Reading a nanobody interface on YbeY

The target, endoribonuclease YbeY from the Parcubacteria group: MHSRFSITNNTSKRIPRAILHRLFSLVSKKRTMEVSLVFLDDRAMRAVNKKWHKYDRQTNVLAFLLDALTGEIVINPYEAEREAKRVGESYTRRVAYLFSHGLLHLYGHDHKTEKDGKKMEKEEQNILNHIYGV

The starting nanobody: QVQLQESGGGLVQAGGSLRLSCAASGNISSSNSRGWYRQAPGKEREFVAGISRGGITNYADSVKGRFTISRDNAKNTVYLQMNSLKPEDTAVYYCAVKRSFLLETPENVRYWGQGTQVTVSS

The two are predicted to dock like this:
């Protein structure tokens, strides 16, 4: 049996692997898609952004549906930490949010309309509430 | 255990063409991305081309427009068509199974082939 989830850290920053694995198990339990999560620094994230021209960009997370069975999510943990500080949130919680956001995008959620955005935000909150016990 | 076997290398004159093949055996996830890297004498191993399971491709700037990566999932084989070859393309070429499609660094490679020599003469 081959694992459906992998994490690659191409940075020097610590990442919360245990929480990310729990999050994947929660959100993706009914899915067969293989997901690769990659952490990149500012320079590498900019290069990926420039090369692939994704229109739905968060400055610190990208989601790529490579085919029907495979997706990649890229997170900039340094920008995640900067955001966490600005809004008074823990680094770990911000990373968990970004990963949830990427997974929902791979699974067909979006926020292009106000209704779709509110639906996605509600699902993201439900995921975080479950992981953090609230 | 995964084994990768390159073939198709050799000696060719500048301006010529070669087609490299890489057959994979063993337990490779069908979702893995594949790639080609090369190493010239005295230089570090560098990214040449990558391909996702679904056929999305990525190329190093130095080979764009001249090289084409492709795959045959039924045969578990990837190819590198190399046209308009230059002496600067002389290197050992390695096929690879990549951990991530997006990452080009050699540290992202999970499995390497043994390599095939490509020599481009003036």
């Amino acid at each position: 049996m081959h694992s459906r989830f992998s994490i690659t850290n191409n940075t020097s920053k610590r990442i919360p692997r245990a929480i990310l694995h729990r999050l994947f198990s929660l959100v993706s339990k009914k899915r067969t898609m293989e997901v690769s999560l990659v952490f990149l620094d500012d320079r590498a994230m900019r290069a990926v952004n420039k090369k692939w021209h994704k229109y739905d960009r968060q400055t610190n997370v990208l989601a790529f549906l490579l085919d029907a069975l495979t997706g990649e999510i890229v997170i900039n943990p340094y920008e995640a930490e900067r955001e966490a500080k600005r809004v008074g949130e823990s680094y770990t919680r911000r990373v968990a949010y970004l990963f949830s956001h990427g997974l929902l995008h791979l699974y067909g959620h979006d926020h292009k309309t106000e209704k779709d955005g509110k639906k996605m935000e509600k699902e993201e909150q439900n995921i975080l509430n479950h992981i953090y016990g609230v | 255990q995964v084994q990768l076997q390159e073939s198709g290398g050799g000696l060719v004159q500048a301006g010529g063409s070669l087609r490299l093949s890489c057959a994979a055996s063993g337990n490779i996830s069908s979702s893995n991305s594949r790639g080609w890297y090369r190493q010239a004498p005295g230089k570090e191993r560098e990214f040449v081309a990558g391909i996702s399971r679904g056929g999305i491709t990525n190329y190093a700037d130095s080979v764009k427009g001249r090289f084409t990566i492709s795959r045959d999932n039924a045969k578990n084989t990837v190819y590198l068509q190399m046209n308009s070859l230059k002496p600067e393309d002389t290197a050992v070429y390695y096929c690879a199974v990549k951990r991530s499609f997006l990452l080009e660094t050699p540290e992202n490679v999970r499995y390497w082939g043994q390599g095939t020599q490509v020599t481009v003469s003036s």

The site spans a sheet on the target, including S36, F64, L66 and E72, and a helix bearing K51 and W52. Nanobody residues are numbered sequentially, without an antibody scheme. All structures and binding changes here are computed, and none is confirmed by measurement. Each mutant is built on the reference, the best design so far, and compared with it.

What do Y59→F in CDR2 and N108→Q in CDR3 do? Prediction: affinity is essentially unchanged, and the reference stays. Position 59 loses a backbone hydrogen bond to the target's K51, while position 108 has little contact in either form.

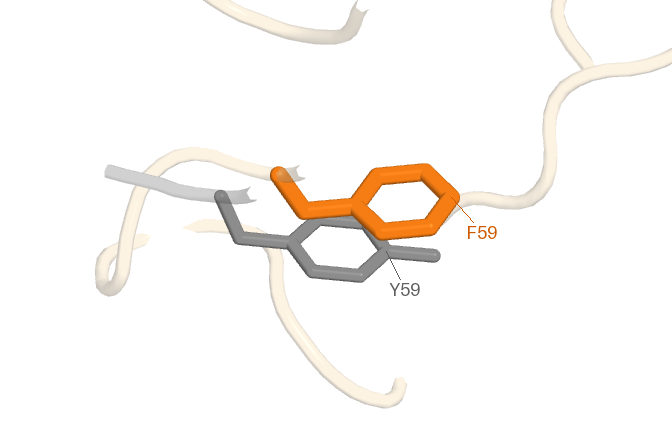
Y59→F, with the old side chain gray and the new orange; target residues, blue in these close-ups, are too distant to appear here. These views use one predicted model apiece and draw its polar contacts as dashes; some don't hold up in repeat predictions, and the text doesn't count them.

How about I56→S with N58→D, both in CDR2? Prediction: the modelled interaction gets stronger, and this mutant becomes the reference. S56 trades packing on the target's W52 and L66 for a hydrogen bond to the L66 backbone. D58 turns a hydrogen bond with the target's K51 into a salt bridge. Pairing those opposite charges plausibly helps, though neither substitution is tested alone.

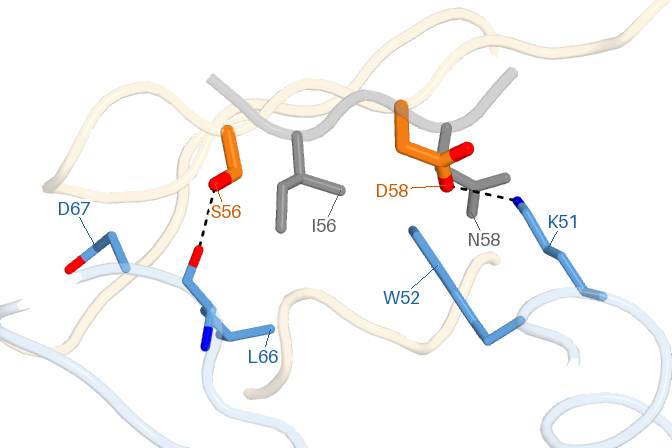
N58→D and I56→S beside target K51, W52, L66 and D67.

What happens with S33→F in CDR1? Prediction: affinity rises, so F33 is carried forward. Serine has no lasting contact, whereas the phenyl ring lies against the target's S36, L66 and T70, probably covering surface that a small side chain cannot reach.

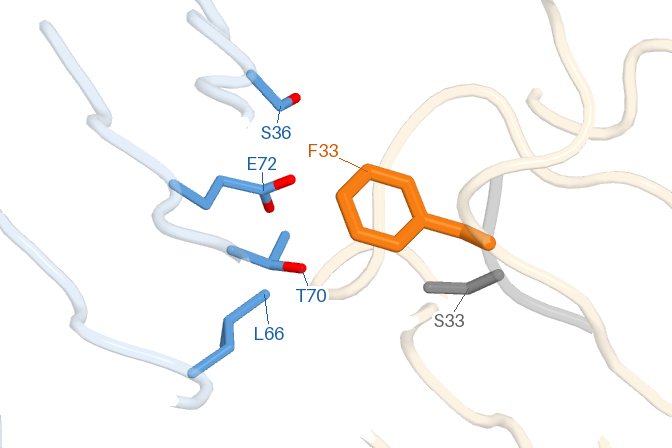
S33→F with target S36, L66, T70 and E72.

What follows from D58→E together with S100→G in CDR3? Prediction: affinity falls sharply, and both are dropped. Glutamate keeps the charge but loses the salt bridge to the target's K51, suggesting that length matters too. Glycine, lacking a hydroxyl, gives up the hydrogen bond to the target's E72. Either loss could be responsible.

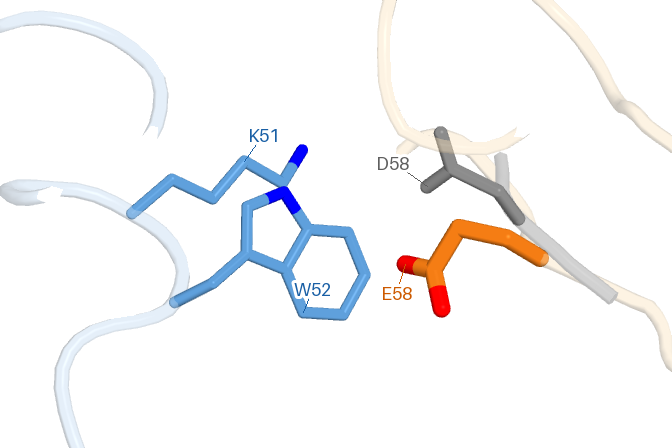
D58→E near target K51 and W52.

How does S29→V in CDR1 fare alongside L102→W in CDR3? Prediction: the modelled interaction gets much weaker, leaving the reference in place. V29 largely leaves the target's H2. W102 keeps leucine's contacts with the target's W52, F64 and E72 and adds L66, but the binder's F101 comes off W52. The bulky ring may displace its neighbour.

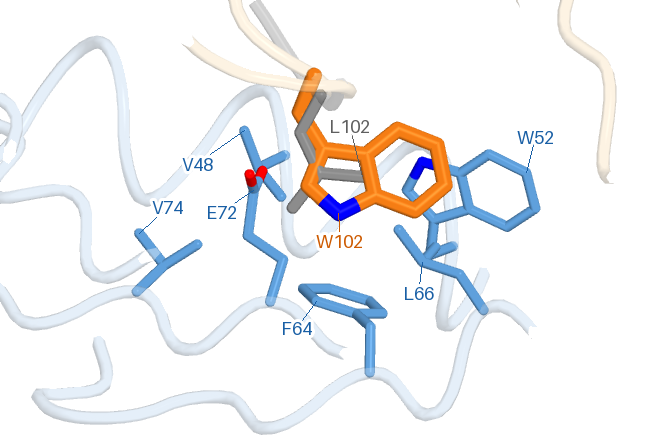
L102→W among target V48, W52, F64, L66, E72 and V74.

And F33→N with S56→G? Prediction: affinity falls, and neither is kept. The small, polar N33 only grazes the target's L66, where the ring covered a whole patch. G56 loses the hydrogen bond to that residue's backbone, so both changes may contribute.

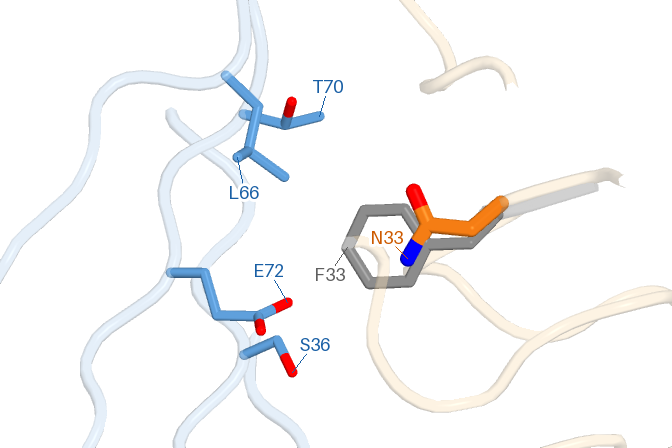
F33→N facing target S36, L66, T70 and E72.

What does one added hydroxyl, F33→Y, do? Prediction: the modelled interaction weakens, so phenylalanine stays. Tyrosine still rests on the target's S36 and L66 but no longer on T70. Perhaps the hydroxyl shifts the ring without finding a partner.

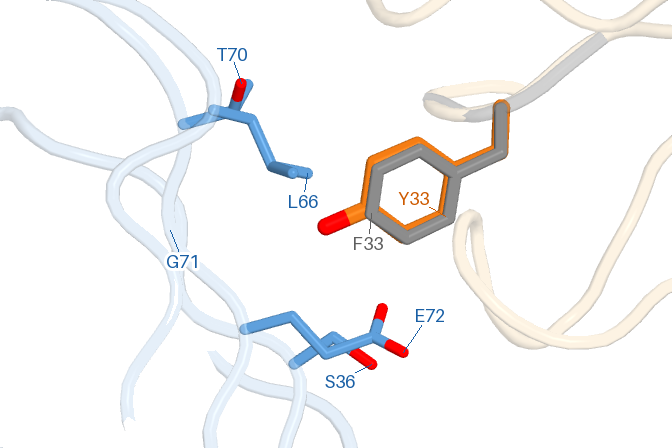
F33→Y with target S36, L66, T70, G71 and E72.

Where do D58→Y and L102→R lead? Prediction: affinity drops steeply, and the reference holds. The mutant has no reliable modelled placement, so its contacts cannot be read. Chemically, it removes the charge paired with the target's K51 and introduces one where leucine met the target's W52 and F64.

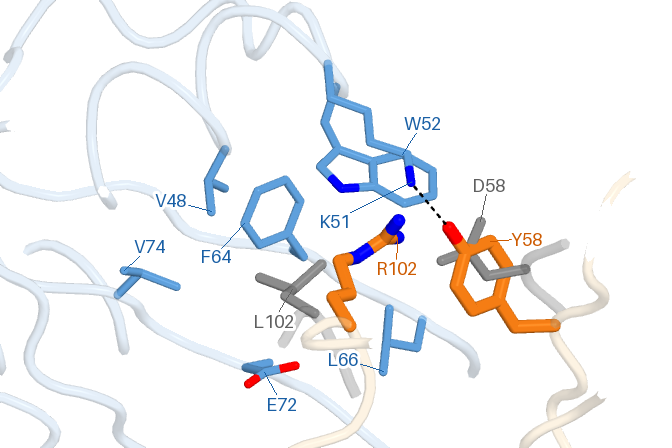
L102→R and D58→Y with target V48, K51, W52, F64, L66, E72 and V74.

What if F33→S and S56→I restore two starting residues? Prediction: the modelled interaction becomes far weaker, and the mutant is set aside. S33 again has no lasting contact, consistent with the ring's earlier benefit. I56 touches the target's L66 but cannot hydrogen-bond through its side chain, and the binder's S52 loses its bond to the target's D67.

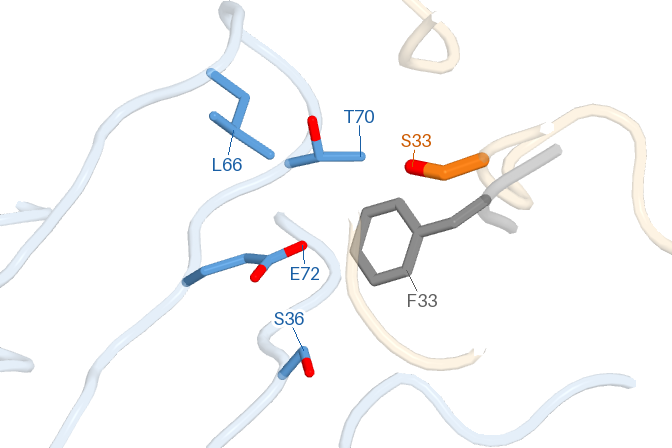
F33→S opposite target S36, L66, T70 and E72.

How do F33→L and L102→N compare with the reference? Prediction: affinity falls a long way, so both are discarded. L33, although hydrophobic, merely brushes the target's T70. N102 gains hydrogen bonds to the target's W52 and E72 but stops packing against W52 and F64. The new bonds apparently cannot offset the packing lost at the two positions.

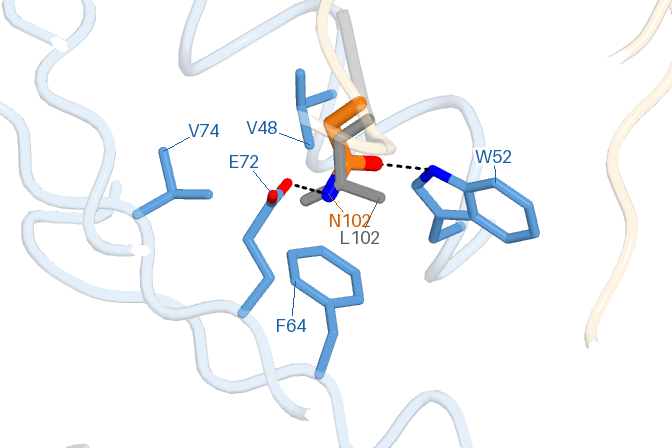
L102→N among target V48, W52, F64, E72 and V74.

What comes of S30→P and S31→I in CDR1? Prediction: affinity rises, making this the new reference. Neither serine holds a contact. P30 now lies along the target's S3, R4, F5 and S6, and I31 meets its S6, E34 and V35. These nonpolar side chains probably help by enlarging the interface, and proline may stiffen the loop, but their separate shares are unknown.

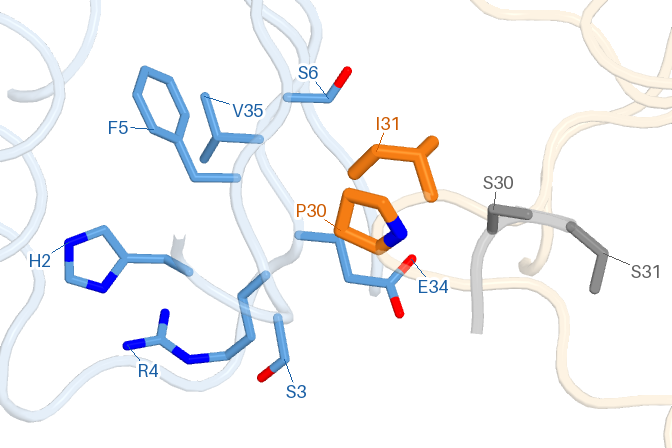
S30→P and S31→I, with the old binder overlaid on the new pose, by target H2, S3, R4, F5, S6, E34 and V35.

What about L102→Y alone? Prediction: the modelled interaction gets much weaker, and leucine remains. Like tryptophan, tyrosine adds contact with the target's L66 while the binder's F101 loses the target's W52. With no second substitution involved, this strengthens the inference that a large ring crowds the spot.

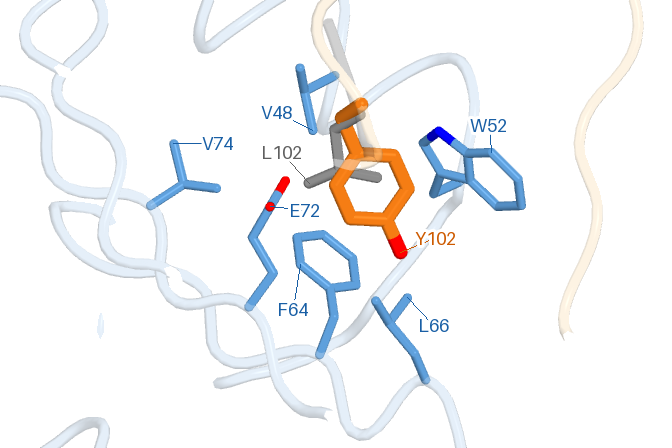
L102→Y surrounded by target V48, W52, F64, L66, E72 and V74.

What is the effect of S52→Y in CDR2 with D58→T? Prediction: affinity falls heavily, and neither goes forward. Y52 still hydrogen-bonds to the target's D67 but shifts its packing from L66 to D67 and T70. Neutral T58 loses the salt bridge to the target's K51. The binder's P30 also leaves much of its patch, hinting at a wider shift.

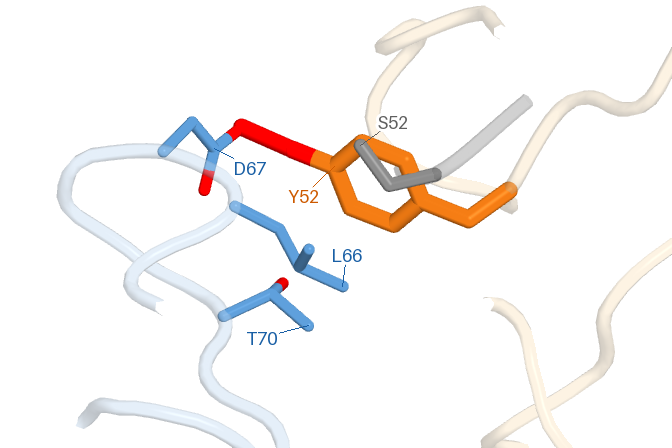
S52→Y beside target L66, D67 and T70.

How does S52→R do by itself? Prediction: the modelled interaction is far weaker, so serine stays. Despite its positive charge, arginine forms no salt bridge with the target's D67 and loses serine's hydrogen bond to it. The binder's P30, I31 and F33 all shed contact, suggesting that a large residue here pushes CDR1 out of place.

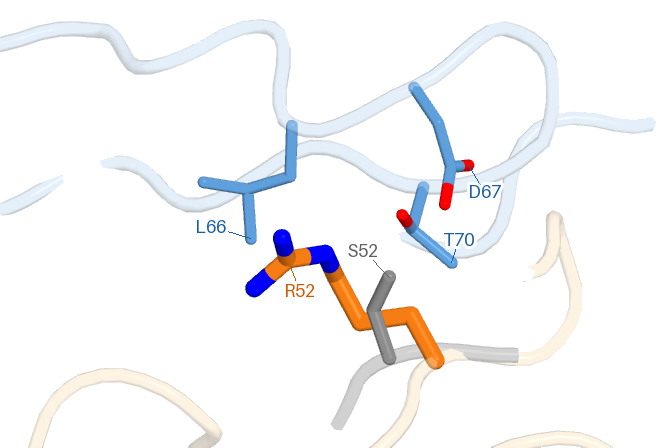
R52 replacing S52, beside target L66, D67 and T70.

What does R53→K in CDR2 change? Prediction: affinity stays about level, and the reference keeps arginine. Lysine preserves the salt bridge to the target's E34 and the contact with its L69, so either positive side chain seems to serve.

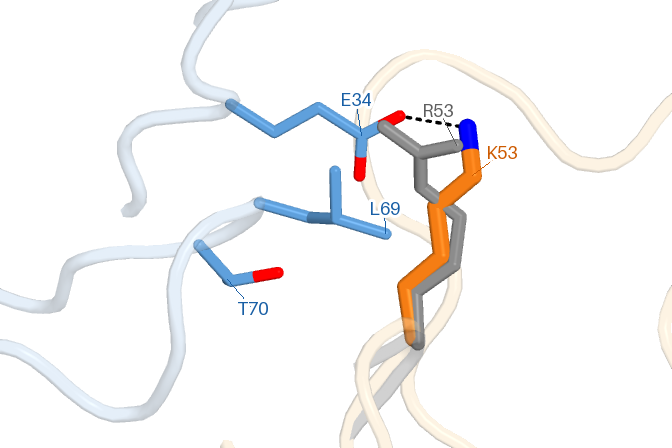
R53→K near target E34, L69 and T70.

The best design carries S30→P, S31→I, S33→F, I56→S and N58→D. Its predicted affinity is far above the start's, and its interface is modelled with confidence.

Its sequence: QVQLQESGGGLVQAGGSLRLSCAASGNISPINFRGWYRQAPGKEREFVAGISRGGSTDYADSVKGRFTISRDNAKNTVYLQMNSLKPEDTAVYYCAVKRSFLLETPENVRYWGQGTQVTVSS

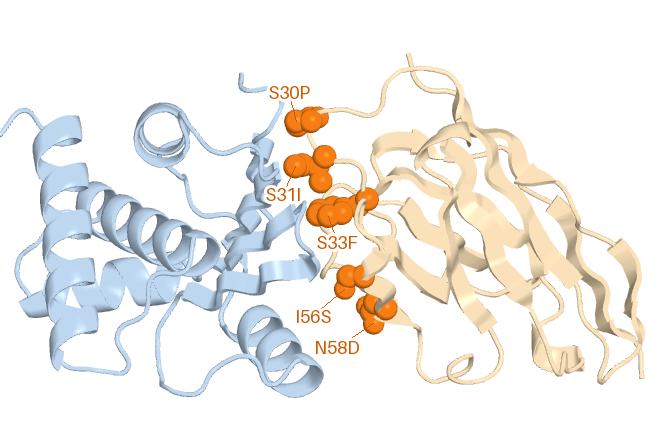
The whole final complex, target pale blue and binder pale orange, with side chains that differ from the start as orange spheres.

What does this target want from a binder? In CDR1, the predictions favor P30 and I31 together against the target's N-terminal stretch and neighbouring strand, and phenylalanine at 33 over its S36, L66 and T70. In CDR2, they favor small hydrogen-bonding serines at 52 and 56 beside the target's L66 and D67, a positive charge at 53 for its E34, and aspartate at 58 for its K51. In CDR3, they favor leucine at 102 against the target's W52 and F64. S100, F101, L103 and E104 also carry the interface, though none is varied alone.

The predictions argue against bulk at 52, aromatic rings at 102, and even tyrosine at 33. Less certainly, because those substitutions come in pairs, they discourage polar residues at 102 and replacing D58. Extra contacts at one position do not ensure higher predicted affinity when its neighbours lose theirs.